The target is an Apple domain-containing protein from Araneoidea, possibly a single domain of it: MEECLAYNYKQENGTCQLMPTADLSKAEPDEEFQIIRKKITCIDQPCMHGGTCHDEPTSVNDFRGYKCTCPCGRCGPNCNKLHFGQVENACIYLFNAGYQKVKSQQECMSFCWDTQGCRSADYINSQGACWLNSVTGDEEPLTMDCDKWYPGVAYLFFNCTCDA

The starting binder is an antibody Fv, numbered sequentially along each chain: VH: EVQLQQSGGELAKPGASVKMSCKSSGYTFTNYTMHWAKQAAGAGLEWIGYIIPRFGSDAYNAAFKGKATLAADKSSSTAYMAAAALTSEDSAVYYCARQDNGVLAYWGQGTTLTVSS VL: DVLMTQAPLTLPVSLGDQASISCRSSQALLEFYGFIPFEWYLQKPGQSPALLIYKVSERYSGVPDRFSGSGSGTDFTLKISRVEAEDLGVYYCFQDGATDITFGGGTKLEIK

Here is the predicted structure of the unmutated complex.
Amino acid sequence: MEECLAYNYKQENGTCQLMPTADLSKAEPDEEFQIIRKKITCIDQPCMHGGTCHDEPTSVNDFRGYKCTCPCGRCGPNCNKLHFGQVENACIYLFNAGYQKVKSQQECMSFCWDTQGCRSADYINSQGACWLNSVTGDEEPLTMDCDKWYPGVAYLFFNCTCDA
Amino acid sequence: EVQLQQSGGELAKPGASVKMSCKSSGYTFTNYTMHWAKQAAGAGLEWIGYIIPRFGSDAYNAAFKGKATLAADKSSSTAYMAAAALTSEDSAVYYCARQDNGVLAYWGQGTTLTVSS
Amino acid sequence: DVLMTQAPLTLPVSLGDQASISCRSSQALLEFYGFIPFEWYLQKPGQSPALLIYKVSERYSGVPDRFSGSGSGTDFTLKISRVEAEDLGVYYCFQDGATDITFGGGTKLEIK
Repeated sequence: MEECLAYNYKQENGTCQLMPTADLSKAEPDEEFQIIRKKITCIDQPCMHGGTCHDEPTSVNDFRGYKCTCPCGRCGPNCNKLHFGQVENACIYLFNAGYQKVKSQQECMSFCWDTQGCRSADYINSQGACWLNSVTGDEEPLTMDCDKWYPGVAYLFFNCTCDA
Repeated sequence: EVQLQQSGGELAKPGASVKMSCKSSGYTFTNYTMHWAKQAAGAGLEWIGYIIPRFGSDAYNAAFKGKATLAADKSSSTAYMAAAALTSEDSAVYYCARQDNGVLAYWGQGTTLTVSS
Repeated sequence: DVLMTQAPLTLPVSLGDQASISCRSSQALLEFYGFIPFEWYLQKPGQSPALLIYKVSERYSGVPDRFSGSGSGTDFTLKISRVEAEDLGVYYCFQDGATDITFGGGTKLEIK
């Protein structure tokens, strides 16, 4: 694997030639050789953030021989994309976590993802801060007019369904 | 135990640049915001800015925009402050402080910068 | 921009005196989830600053009960009921309740 990212393979005698680059955009057909790109599979553990890997050896349109099923809050081919929604002007109480300085909702939910016990967050734009919640709006009713105290506040939650 | 170890004192000429460090140990560097403060001789503390090591995001006191640049190296658990175009007014002790649940509970020992003529 | 103005700038005392230090903010400090992010720090001679009081009135671990904090809105006070030699130094208030972050100018507690 680490010795041959792409190689010319001669089927008749099993000869493998290392290519000087993995860039196949300039490859040309050769009557004696065919270009073989190694597919990445589940043995390579490509799914991040606790995603579940499923081998797909028949995928023909890229070098992925796998597909990831991502947990709530993650999307993308390798579960590397944080996926969350908001309820504008809403918030709930913090139940076991403090606040962290953040510059965006994305940063806020990234902190929540990496904090044990964090289930949702309130992003207070006027404070530049993320208040981490140990509960979600399903467990504790949201306060729907929090912007009376915190202009630009949003309740943030992990989405379990990725957009197609 | 949480420790913030700052780099040694600096002597610089006017117009030069300096980069000082704050090395963290005893905690997860990327879980906390690092603040920087300036204290000129005989003067009070002045907040410079903070850096969020996880993202490299920063914020500055308006008085230090263009003067100070904050950075963080996750692989070495080290925060940096650089200052450019130094003048004698930049002579001070510079502190790093870790923000812990909203408060600055842990401070480095300070780095003394002296800008001579 | 939130300016934090401390008074007095220098507070001469005798040991055993009560001391009172004020900090006034240019804007009312907001309450977030039941607290105001306002602190007092003490810098003893030759040392780095150290946290004394957070959330206006909560003593940090190891801080003697002769220190007390109070206040709301724009007016905050630190009191020392009986000053001891180890209390000498410069006291700073600090706020992190808005997008800007500021220290007060400091109050030097010193022996008469």

All structures and binding outcomes described here are computational predictions, and none has been measured.

In the variant with G to L at heavy position 102 and D to K at light position 96, predicted recognition of the target is far poorer than in the starting design, the first incumbent. Heavy G102 only grazes target Y99, whereas light D96, in CDR-L3, hydrogen-bonds to Y99 and forms a salt bridge with target K101. The variant cannot be placed reliably. Lysine would plausibly repel K101, although the bulk of leucine may also contribute.

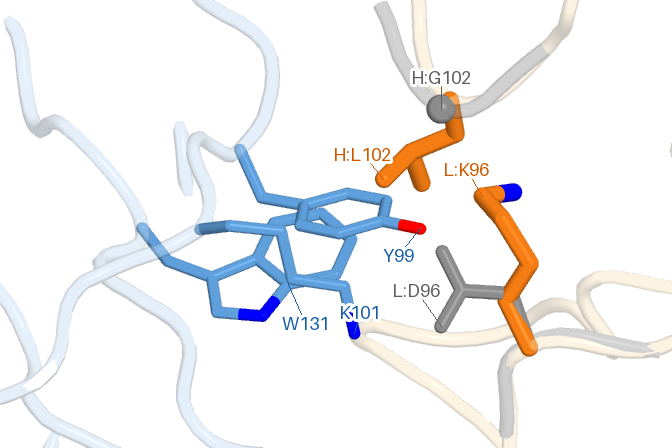
Heavy G102 to L and light D96 to K are overlaid on the earlier pose near target Y99, K101 and W131, with old side chains gray, new ones orange and target residues blue. Only one of the repeated predictions is pictured each time, with dashes for its possible hydrogen bonds; the text follows the consensus of the predictions, so the two can differ.

The binder with F to D at heavy position 55 and Y to K at light position 33 is expected to bind much less avidly than the incumbent. Heavy F55, in CDR-H2, lies against the helical target residues E107, S110 and F111. Light Y33, in CDR-L1, sits among target Y93, I124, W131 and Y150. No dependable pose emerges, perhaps because both substitutions put a charge where an aromatic ring covers largely nonpolar surface.

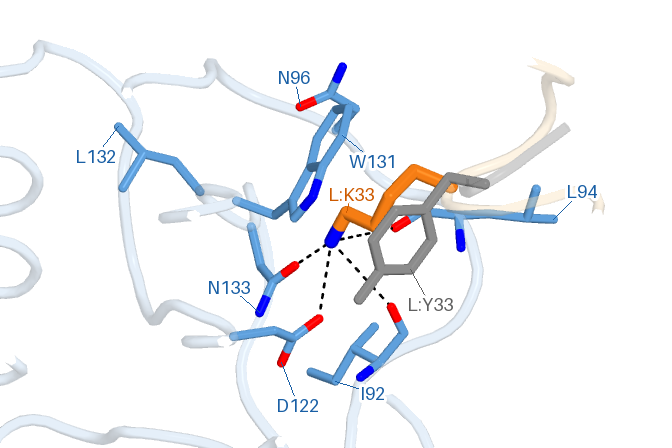
Light Y33 to K is shown with target N96, D122 and W131.

Modelled affinity following Y to F at light position 33 alone is roughly maintained, and the incumbent stays. The hydrogen bonds to target D122 and Y150 disappear, but the ring keeps its neighbours and adds packing against target C91, N96 and D122. The hydroxyl therefore appears dispensable.

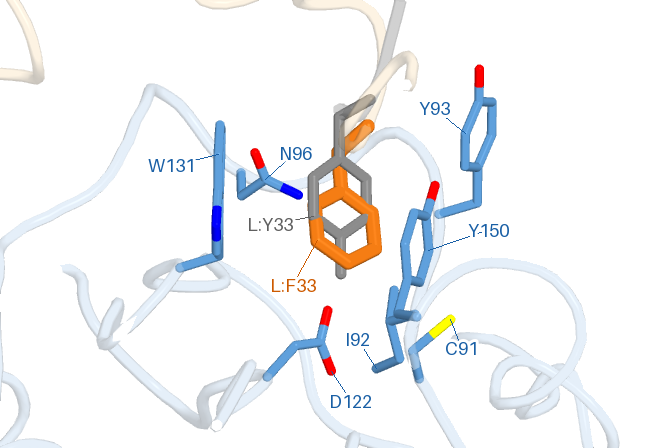
Light Y33 to F is shown among target Y93, D122, W131 and Y150.

For T to E at heavy position 33 with I to V at heavy position 52, the computed verdict is neutral, and neither is kept. The glutamate, in CDR-H1, adds a hydrogen bond to the backbone of target K101, while the shorter valine gives up isoleucine's packing against target K101, V102 and F111. A polar gain may be offsetting a nonpolar loss, though contacts also shift elsewhere.

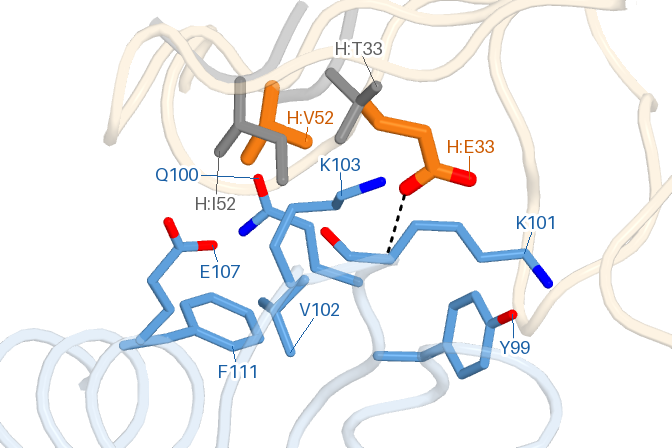
Heavy T33 to E and I52 to V appear beside target K101, V102 and F111.

According to the prediction, I to K at heavy position 52 with E to A at light position 31 probably lowers affinity sharply. The variant has no trustworthy pose. Since light E31 merely brushes target Y150, the likelier cause is the charge introduced at heavy 52 beside the hydrophobic target V102 and F111, but the two effects are not separated.

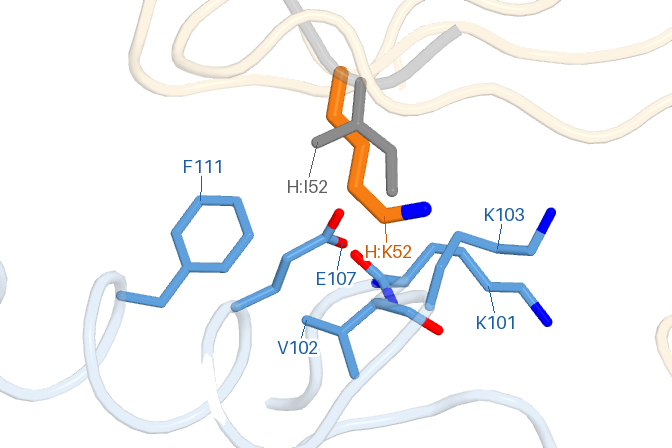
Heavy I52 to K is overlaid on the earlier pose near target K101, V102 and F111.

In the variant with T to K at light position 99, predicted recognition improves, and this design becomes the incumbent. The threonine, in CDR-L3, scarcely reaches target S126, whereas the longer lysine rests against target N125. Nearby, light D96 and A98 gain backbone hydrogen bonds to target Q127 and K101, respectively, although heavy T33 loses its packing on K101. The benefit may come from closer seating of the whole loop, as the lysine makes no salt bridge.

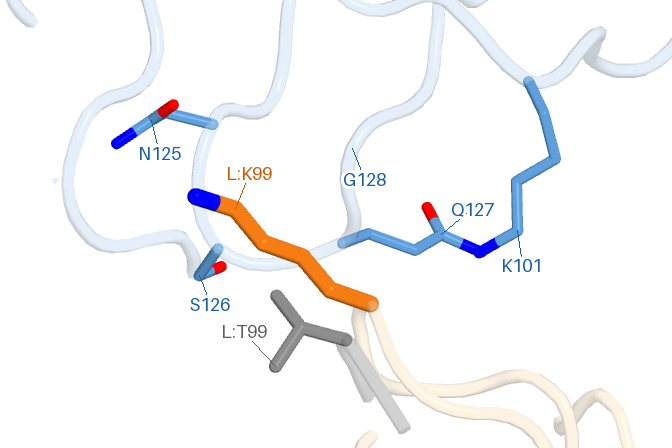
Light T99 to K is shown with target N125, S126, Q127 and G128.

The binder with N to G at heavy position 31 and P to V at light position 37 is predicted to bind less avidly than the incumbent. Glycine preserves a backbone hydrogen bond to target Q100, and valine gains packing against target Y99 and W131. However, light Y33 loses contact with target N96 and I124, and light D96 no longer packs against Y99. Replacing the rigid proline may disturb CDR-L1 at a cost that outweighs the local gain.

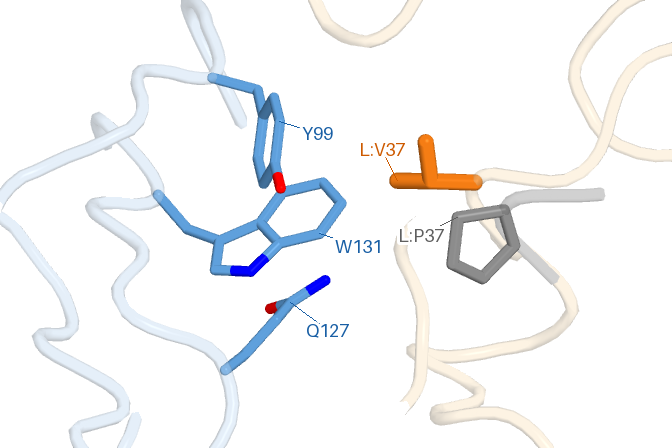
Light P37 to V appears beside target Y99, Q127 and W131.

Computed affinity following T to N at heavy position 33 and R to K at heavy position 54 increases, and both substitutions are carried forward. Asparagine turns a marginal contact into a hydrogen bond with the backbone of target K101. Lysine retains arginine's salt bridge to target D114 and its packing against F111, and also reaches S110 on that helix. Either change could account for the improvement.

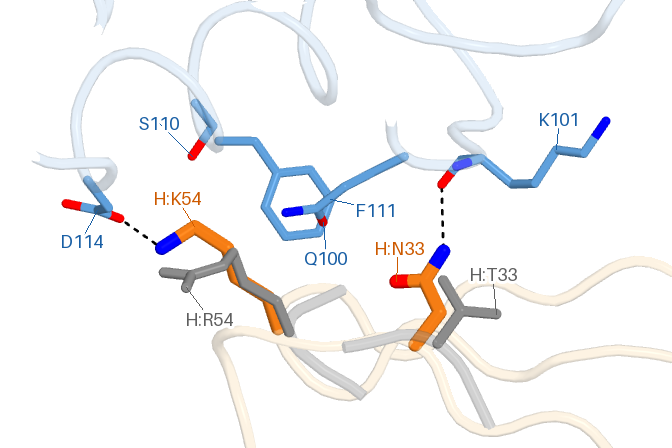
Heavy T33 to N and R54 to K are shown with target K101, S110, F111 and D114.

For N to G at heavy position 101 with G to A at heavy position 102, the predicted verdict is a large loss. In the incumbent, both CDR-H3 residues make backbone-mediated hydrogen bonds with target Y99. Both bonds vanish, although alanine packs against Y99, and light Y33 loses its packing on target I124 and Y150. The loop may need the asparagine's amide, the glycine's conformational freedom, or both.

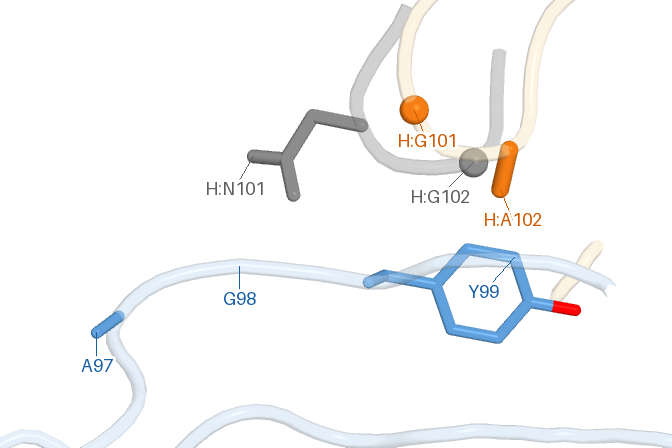
Heavy N101 to G and G102 to A appear alongside target A97, G98 and Y99.

As modelled, N to H at heavy position 33 with Y to L at light position 33 probably reduces affinity severely. No reliable complex is obtained. Histidine may be unable to reproduce the asparagine's bond to the target K101 backbone, and leucine lacks the flat ring that tyrosine and phenylalanine offer to target Y93, W131 and Y150.

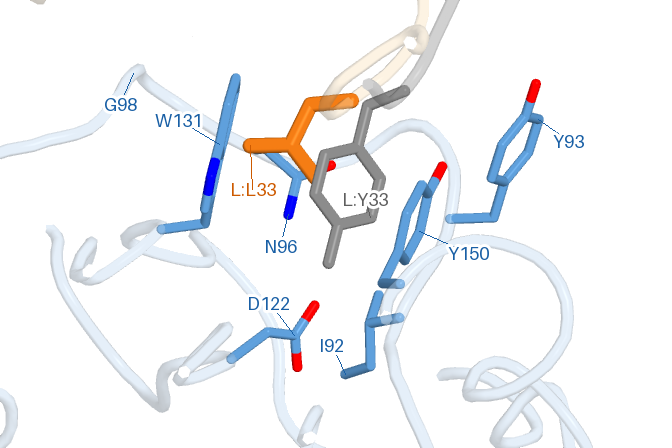
Light Y33 to L is overlaid on the earlier pose among target Y93, W131 and Y150.

In the variant with F to G at heavy position 55, predicted recognition is far poorer than in the incumbent. Glycine removes the ring that covers target E107, S110 and F111, and no convincing pose remains. Because this substitution stands alone, it shows that the position matters, most likely through packing against the helix.

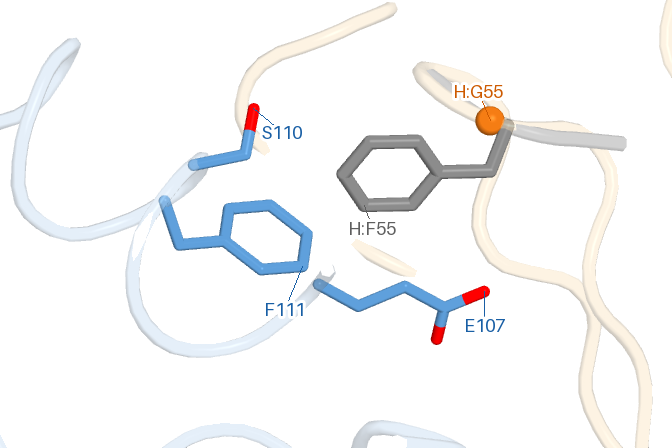
Heavy F55 to G is overlaid on the earlier pose beside target E107, S110 and F111.

The binder with F to V at heavy position 55 and G to R at heavy position 102 is expected to bind far less avidly than the incumbent. Its placement is again uncertain. Valine may be too short to cover the target helix, while arginine may crowd the site where glycine's backbone bonds to target Y99.

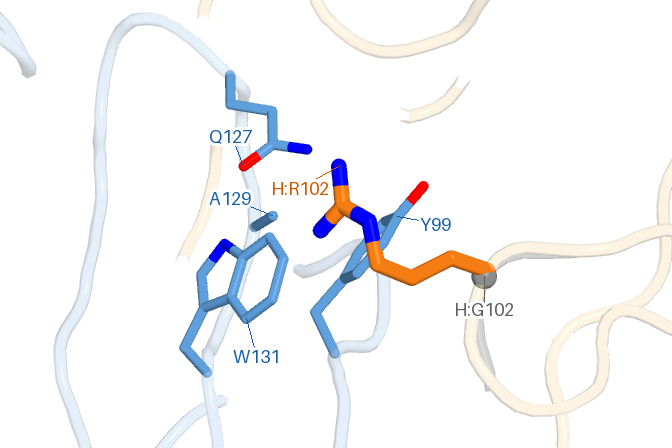
Heavy G102 to R is overlaid on the earlier pose near target Y99, Q127 and W131.

Predicted affinity following E to M at light position 31 is essentially maintained, so the incumbent is retained. Both residues only skim target Y150, which suggests that the charge of this peripheral side chain matters little.

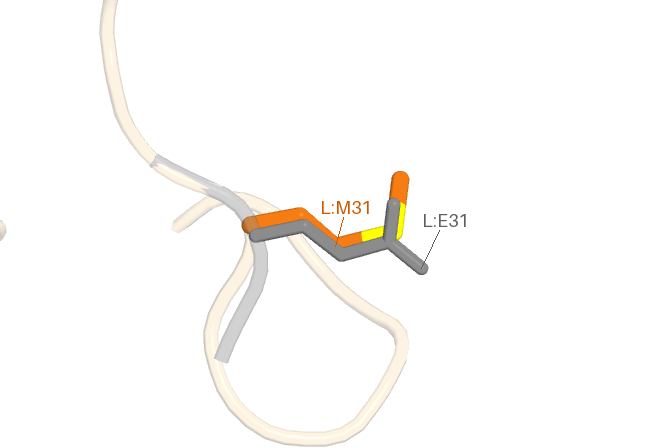
Light E31 to M is shown with no target residue near enough to draw.

For N to S at heavy position 31 with Y to F at light position 33, the computed verdict is a gain, and both are kept. Heavy S31 makes a backbone hydrogen bond to target Q100, which the incumbent's asparagine only grazes. Light F33 gives up the hydrogen bond to target D122, keeps its other contacts and adds target C91, while light D96 gains packing against target K101. The earlier neutral result for this phenylalanine hints at a role for serine, but the background has changed, so neither can be credited alone.

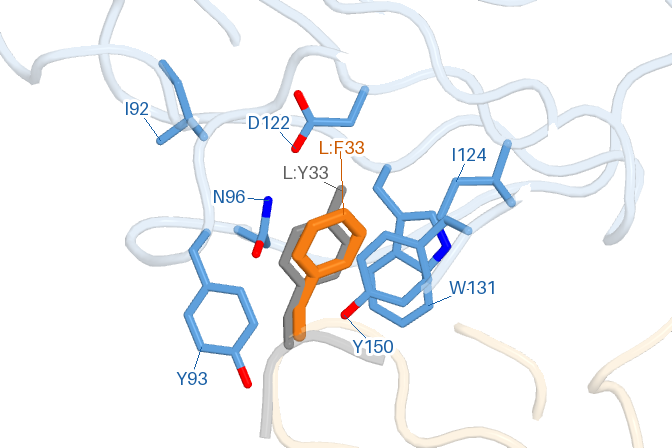
Light Y33 to F is shown with target Y93, N96, D122, I124, W131 and Y150.

This variant is the best design overall and is predicted to bind far better than the start. It carries heavy S31, N33 and K54 with light F33 and K99: VH: EVQLQQSGGELAKPGASVKMSCKSSGYTFTSYNMHWAKQAAGAGLEWIGYIIPKFGSDAYNAAFKGKATLAADKSSSTAYMAAAALTSEDSAVYYCARQDNGVLAYWGQGTTLTVSS VL: DVLMTQAPLTLPVSLGDQASISCRSSQALLEFFGFIPFEWYLQKPGQSPALLIYKVSERYSGVPDRFSGSGSGTDFTLKISRVEAEDLGVYYCFQDGAKDITFGGGTKLEIK

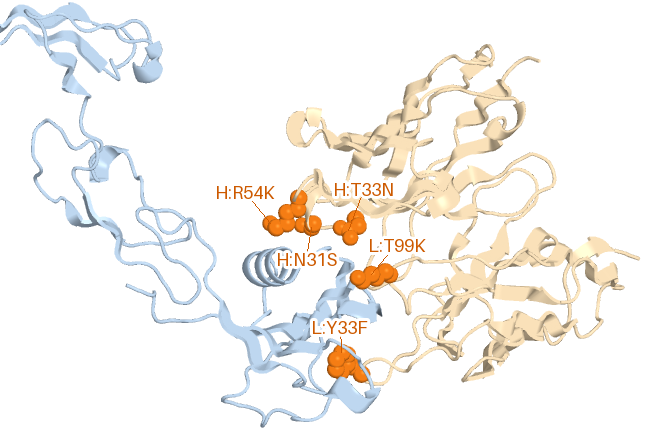
The final complex is shown with the target pale blue, the binder pale orange and side chains that differ from the start as orange spheres.

Against this target, the predictions favor aromatic rings at two sites. One is phenylalanine at heavy 55, on the target helix bearing F111, flanked by a hydrophobic heavy 52 and a positive heavy 54 facing target D114. The other is phenylalanine or tyrosine at light 33, among target Y93, I124, W131 and Y150, supported by light F32 and F35. Along the target strand from Y99 to K101, the favored partners are polar: aspartate at light 96 for the lysine's charge, and compact hydrogen-bonding residues at heavy 31, 33 and 101. Lysine at light 99 helps on its own, whereas light 31 tolerates methionine. The clearest change to avoid is removal of the ring at heavy 55. On the weaker evidence of paired substitutions, the predictions also disfavor charge at the hydrophobic sites, leucine at light 33, charge reversal at light 96, replacement of light P37 and enlargement of heavy G102.